The target is a DUF732 domain-containing protein from Nocardia: MLKYRITVAAAACAALLAGAGLAQAASPEDETLFLDTARHYSPSLLWQSDEGLLDVGYAMCEVFDSRGVSPDVLRKVIGFGTEGGFTEPETRNLMGAATRGLCPQHGDALMIAFGEMVEGR

Our starting design is a minibinder of 71 residues: MIDLEEAYYIFFRGLNLILSSEEELTEEEKKVLEKIRPFMRRYFAPFREALRNGDEEGARELARRALEALR

This is the structural model for those sequences.
Amino acid sequence: MLKYRITVAAAACAALLAGAGLAQAASPEDETLFLDTARHYSPSLLWQSDEGLLDVGYAMCEVFDSRGVSPDVLRKVIGFGTEGGFTEPETRNLMGAATRGLCPQHGDALMIAFGEMVEGR
Amino acid sequence: MIDLEEAYYIFFRGLNLILSSEEELTEEEKKVLEKIRPFMRRYFAPFREALRNGDEEGARELARRALEALR
């Protein structure tokens, strides 16, 4: 059941990328950092497979690569996460973990964009 | 690029707490939120402004001060 929800969310992000990109996997240490960070913030993710979580994390990084990091993009990524069966906090935690372990080049922009969302509240 | 992982991590956790609704927070998290708001105002708000301005040295210094404040 949960496998299909993760697969749907990852597949939707991959379709936006349109094909045979030369995406390189992060190092094992970076993947471990992502998984540990995500599960530390949201223990409910312990039920998810390593592969499933990594698929989602890489898909998030690829969306950030192609569309940038802005409040609008973050709201869309949260929508993908909730359609995939994650809560909004779980999805935010996955984004934070992804920009810590998998795509650290987006970390500053993520902080700025989330900061803008806080100001709007 | 600034790679101060510990400070970055703590700021992100603070943002996540602020963005969460009260229904999503435990009583322990609500206590942390009460203390986190002034911490985020003092350290994160200027840190974000430094990032926006490309002031890497200023952002790094604010991150260091934030970590010292938690020790």

The site on the target is mostly helical. It includes Y41, a largely polar stretch from T87 to R100, and a run from G107 to R121 that mixes hydrophobic side chains, glycines and charges. Every structure and outcome here is computed, and none has been checked by experiment. Each variant makes substitutions in the best binder so far, which we call the parent.

## Variant 1: Along helix 1

We begin with Y8T, N16Y and L19T in helix 1, and S20Y just beyond it. The starting design has no reliable placement on the target, so we cannot say what the old residues touch. The variant scores below the parent. Its placement is also uncertain, leaving no contacts to explain why.

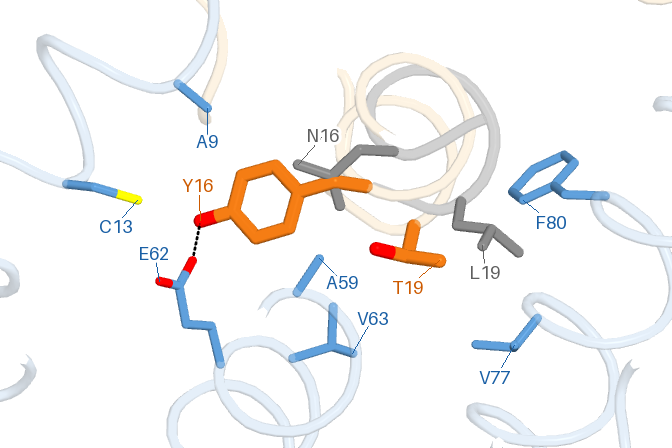
L19T and N16Y, with the old binder laid onto the new pose near target A59, E62, V63, V77 and F80; old side chains are gray, new ones orange and target residues blue. Only one of the repeated predictions is pictured each time, with dashes for its possible hydrogen bonds; the description keeps to bonds found in a majority of the models.

## Variant 2: Three hydrophobic positions

Next come F12Q and L19P in helix 1 and F44Y in helix 2, again with no known contacts. This scores below the parent and finds no dependable pose. Losing hydrophobic surface or putting proline in a helix may be responsible.

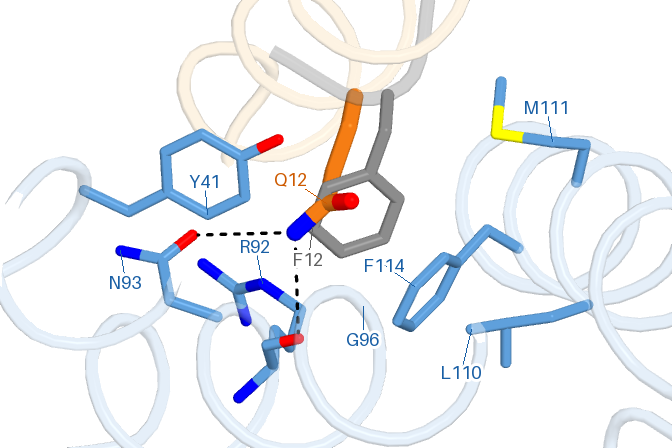
F12Q, with target residues including R92, N93, G96, L110 and F114.

## Variant 3: A loop glutamate

E24Y changes one residue in the loop after helix 1, where the glutamate has no contacts we can assign. The result scores above the parent and replaces it.

The binder now has a defined pose, with its Y24 resting against target T87 and P89. Aromatic rings often stack well on proline, so the tyrosine plausibly anchors this end of the interface.

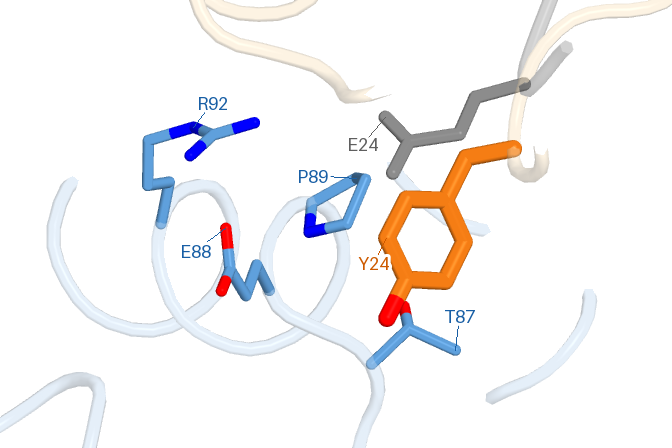
E24Y beside target T87, E88, P89 and R92.

## Variant 4: The loop and helix 2

Now consider S20N, R41D, F44D and R48H. Binder S20 hydrogen-bonds to target R92, R41 has no steady partner, and F44 lies against target M111 and G115. Binder R48 touches target I112 and G115 and forms a salt bridge with E119.

The variant scores far below the parent, and its pose becomes uncertain. A charged aspartate on a nonpolar patch is a likely cause, though losing the salt bridge could also matter.

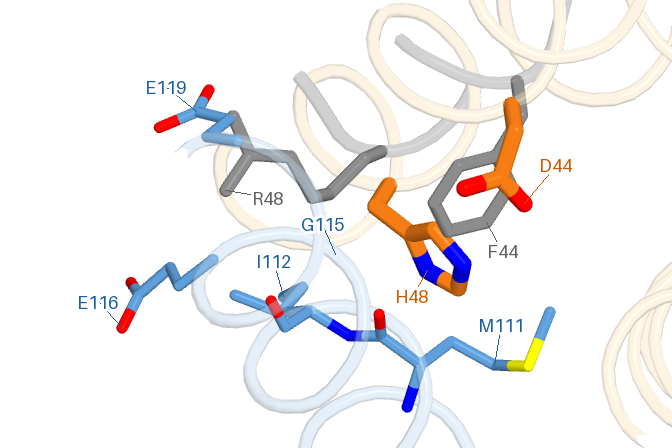
R48H and F44D laid onto the earlier pose, near target M111, I112, G115 and E119.

## Variant 5: A charge reversal

R64D replaces a helix 3 arginine that makes no lasting contact with the target. It scores below the parent. The aspartate makes none either, so contacts do not explain the drop; an effect on the binder's own fold or charge is possible.

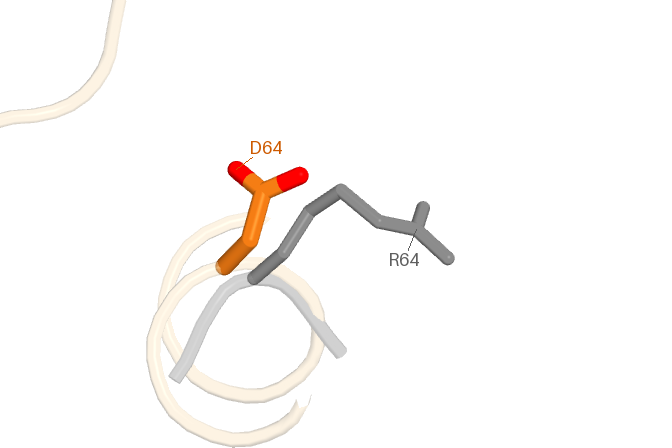
R64D, with no target residue near enough to draw.

## Variant 6: A loop serine

S21G removes a loop side chain with no regular target partner. The variant scores level with the parent, which we keep. The glycine also stays free of the target, and although binder N16 gains a hydrogen bond to the backbone of target P89, no net benefit follows.

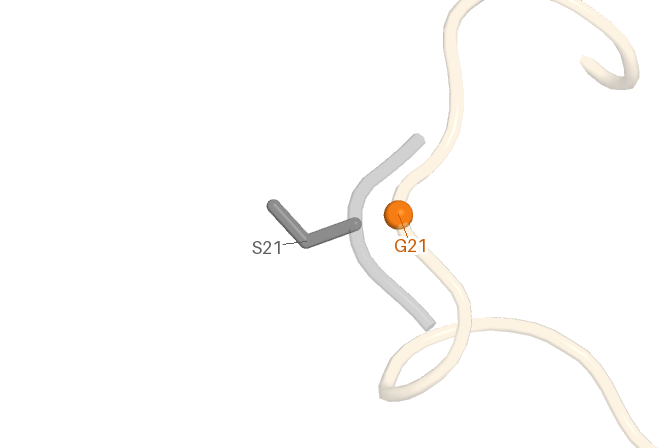
S21G, with no target residue in range.

## Variant 7: The face of helix 1

Here we have Y8A, L15Y, N16I and I18W. Binder Y8 hydrogen-bonds to target D108 and touches M111, while L15 sits on target M111, F114 and V118. Binder N16 hydrogen-bonds to target R92 and N93, and I18 meets target V118 and R121.

This combination scores far below the parent, with no trustworthy pose. It removes hydrogen-bonding groups and enlarges two packed side chains, and either could disrupt the fit.

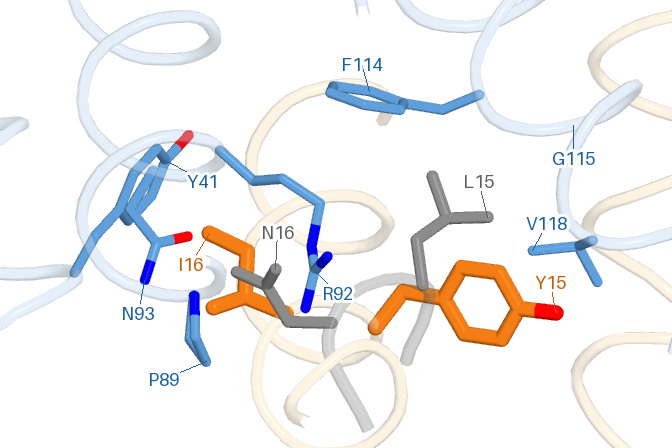
L15Y and N16I laid onto the earlier pose, near target P89, R92, N93, F114 and V118.

## Variant 8: The flanks of helix 1

Take E5Q, Y9D, R13Q and I18L. Binder E5 forms a salt bridge with target R100, Y9 leans on target H40 and Y41, and R13 has no steady partner. Binder I18 touches target V118 and hydrogen-bonds through its backbone to R121.

The variant scores above the parent, and all four substitutions carry forward. Binder D9 now hydrogen-bonds to target Y41 and takes over the salt bridge to R100. Binder Q5, Q13 and L18 touch target R100, Y41 and V118, respectively. The polar pairing at position 9 may help, but no substitution is tested alone.

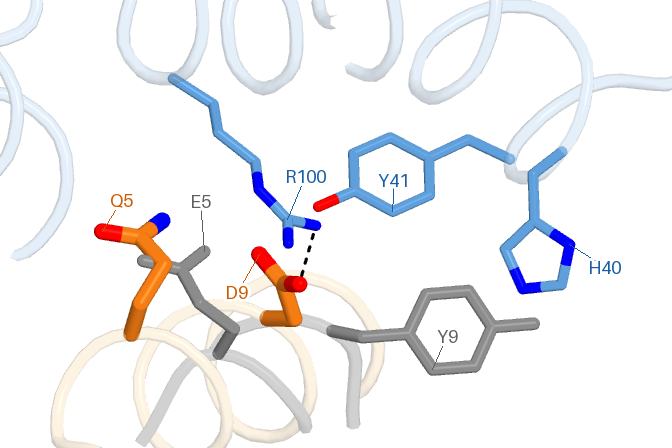
Y9D and E5Q with target H40, Y41 and R100.

## Variant 9: Across two helices

The substitutions are Q13S, L19G, F44I and R52W. Binder Q13 touches target Y41, and L19 nestles among target R92, F114, M117 and V118. Binder F44 covers target M111 and G115, and R52 pairs with target E116.

Together they score far below the parent, and the binder cannot be placed reliably. L19G is a natural suspect, since glycine both empties a hydrophobic contact and tends to loosen a helix.

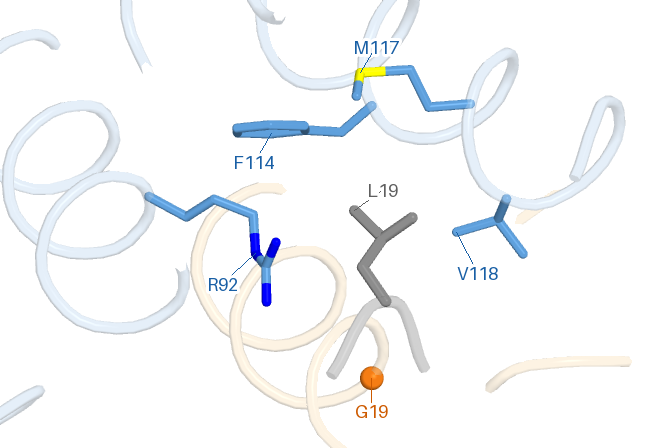
L19G laid onto the earlier pose, among target R92, F114, M117 and V118.

## Variant 10: Helices 2 and 3

What about E34R, R52Q and A59M? Of the old residues, only R52 steadily engages the target, through its salt bridge to E116. The variant scores far above the parent and becomes the new one.

Binder Q52 now rests on target I112, while R34 and M59 have no steady partners. Binder Y8 shifts its hydrogen bond from target D108 to the backbone of G107, F12 trades target Y41 for L110, and D9 loses its bridge to target R100. The helices may be seating better, though these modest shifts do not fully explain so large a gain.

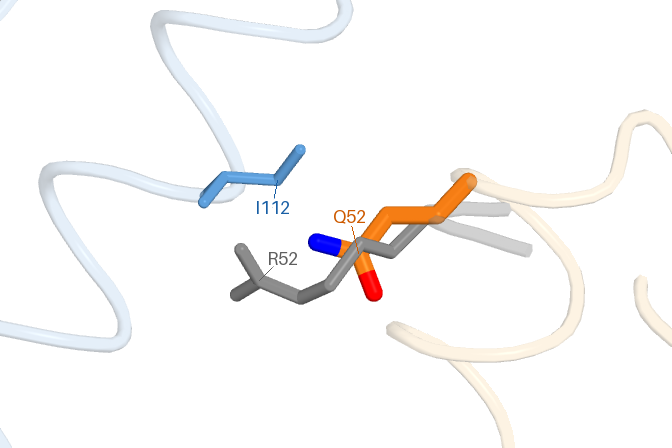
R52Q beside target I112, with the old binder laid onto the new pose.

## Variant 11: Charges at the interface

We turn to D9R, N16E, F44M and F47D. Binder D9 hydrogen-bonds to target Y41, and N16 to target R92, N93 and the backbone of P89. Binder F44 lies on target M111 and G115, while F47 only grazes M111.

The result scores far below the parent and has no settled pose. Glutamate cannot donate hydrogen bonds as asparagine does, and arginine at position 9 may repel target R100. Either could contribute.

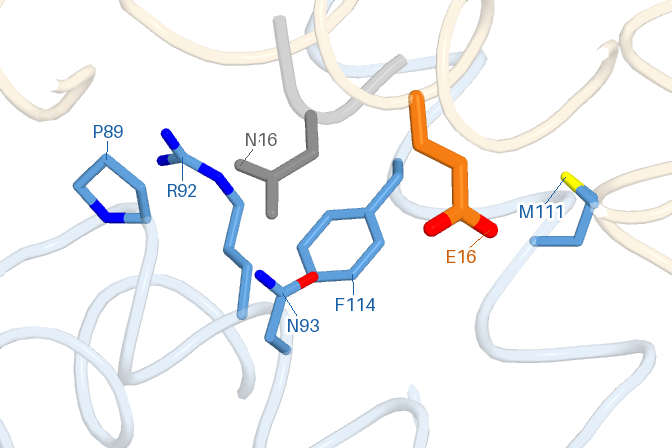
N16E laid onto the earlier pose, near target P89, R92 and N93.

## Variant 12: Away from the site

D3T, R41K and R65Q all replace residues without stable target contacts. This variant scores below the parent. The new residues have no such contacts either, although binder D9 regains target R100, F12 regains target Y41, and L51 reaches target I112. Added contacts need not mean a better design, and these leave the decline unexplained.

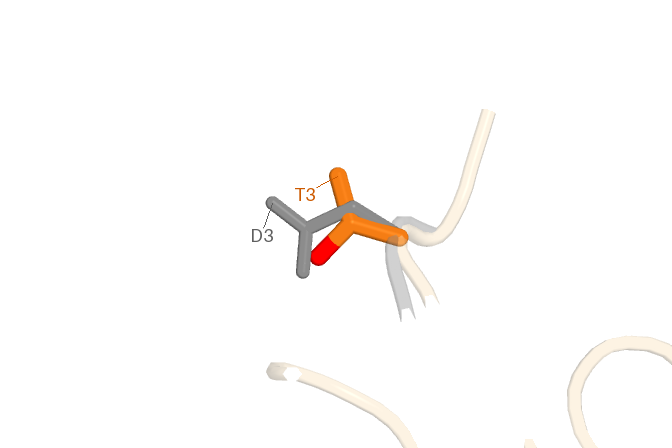
D3T, with no target residue close enough to show.

## Variant 13: A larger ring

Y8W comes with G14A, R41K and R64E. Among the old residues only Y8 holds the target, touching G107 and M111 and hydrogen-bonding to the G107 backbone.

The set scores below the parent. Binder W8 keeps the packing without the hydrogen bond, and D9 again bridges to target R100. The cost could lie away from the ring: recall that an acidic residue at binder position 64 is unfavorable on its own.

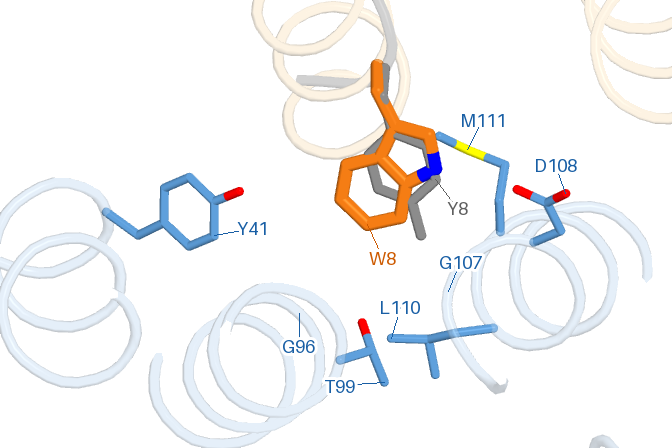
Y8W with target residues including G107, D108, L110 and M111.

## Variant 14: Position 9 alone

D9I replaces the aspartate that touches and hydrogen-bonds to target Y41. It scores far below the parent. Isoleucine lies against target R100 instead, and binder Y8 moves its hydrogen bond from target G107 back to D108. Because this substitution stands alone, we have good reason to infer that the position prefers a small polar group able to accept a hydrogen bond from target Y41.

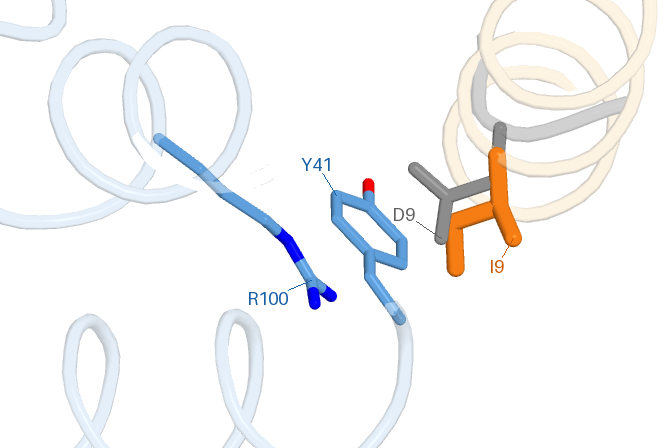
D9I with target Y41 and R100.

## Variant 15: All three helices

Here Y8W joins R48K, N53G and A63G. Binder Y8 contacts target G107 and M111, R48 bridges to target E119, and N53 and A63 have no steady partners.

The variant scores about even with the parent, which stays. Binder W8 preserves the packing, K48 keeps the salt bridge and touches target I112, and F47 settles onto target M111. Tryptophan therefore seems tolerable at position 8, at least in this company.

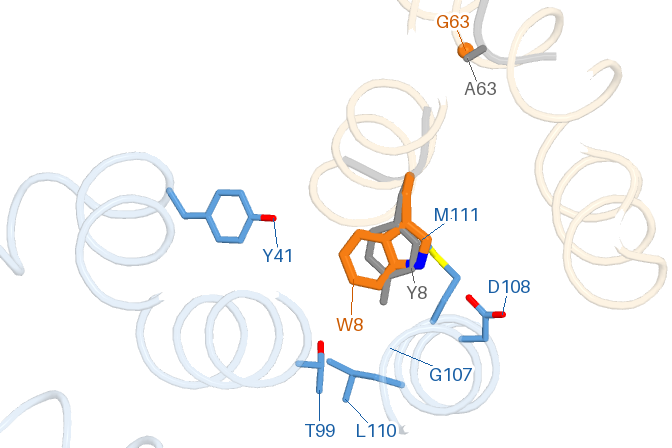
Y8W and A63G, with target residues including G107, D108 and M111.

## Variant 16: Aromatics on helix 1

Next are Q13F, L15W, L19F and Q52E. Binder Q13 hydrogen-bonds to target N93, and Q52 touches target I112. Between them, the two leucines cover target M111, F114, G115, M117 and V118.

This scores far below the parent, leaving no reliable pose. The rings may be too bulky for spaces that leucine fills, which would also fit the earlier variant containing L15Y.

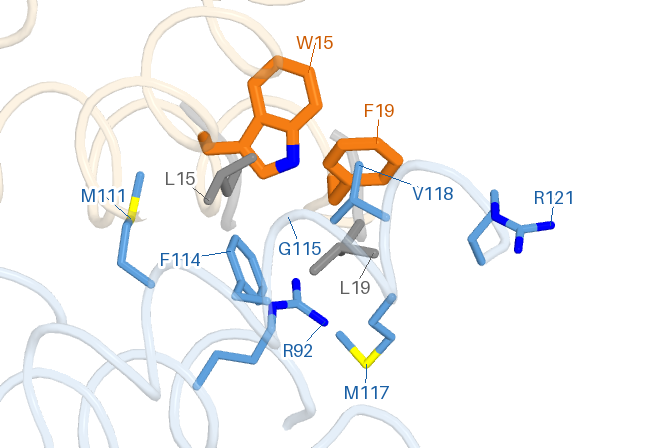
L19F and L15W with target residues including M111, F114, M117 and V118.

## Variant 17: Lysines and a glycine

Now we combine R41K, R48K, N53G and G58K. Only binder R48 has a steady partner, target E119. The variant scores below the parent.

Binder K48 retains that salt bridge and touches target I112, and D9 pairs with target R100, so the contacts offer no clear cause. Every variant containing R41K scores below its parent, but that substitution is never isolated.

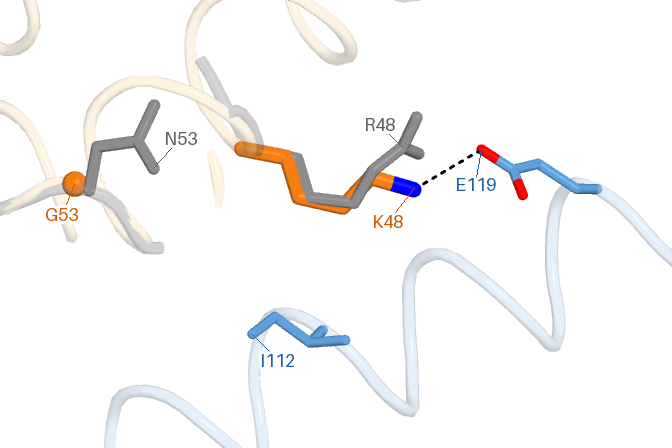
R48K and N53G with target I112 and E119.

## The resulting design

The best design is variant 10, which scores far above the start and carries E5Q, Y9D, R13Q, I18L, E24Y, E34R, R52Q and A59M. Its interface is predicted with confidence, and its sequence is: MIDLQEAYDIFFQGLNLLLSSEEYLTEEEKKVLRKIRPFMRRYFAPFREALQNGDEEGMRELARRALEALR

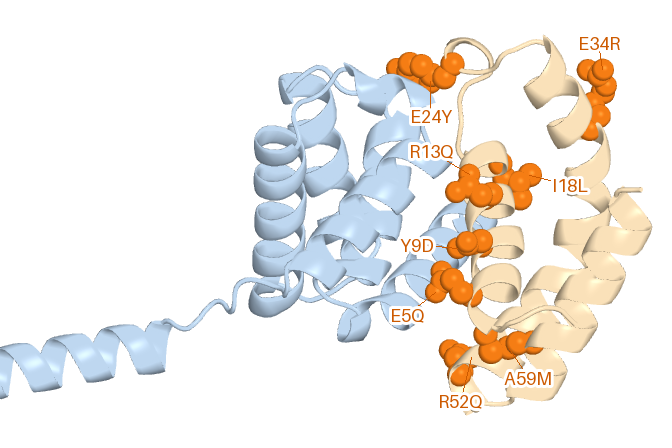
The whole complex, with the target pale blue, the binder pale orange and side chains that differ from the start as orange spheres.

So what does this target want? The predictions favor a hydrophobic center, with binder F11, F12, L15, L18, L19 and F44 covering the target surface around M111, F114 and V118. Leucine appears to be a good size at positions 15 and 19. At the edges they favor aromatic rings: tyrosine at binder position 24 against target P89, and tyrosine or perhaps tryptophan at position 8 against target G107 and M111.

They also favor well-matched polar groups, most clearly binder D9 facing target Y41. Binder Q13, N16 and S20 supply hydrogen bonds around target R92 and N93, a positive residue at position 48 pairs with target E119, and binder Q52 rests on target I112.

Single substitutions argue against isoleucine at position 9 and aspartate at 64. Grouped substitutions suggest, less firmly, avoiding large rings at 15 and 19, glycine at 19, a charge at 44, and the loss of asparagine at 16.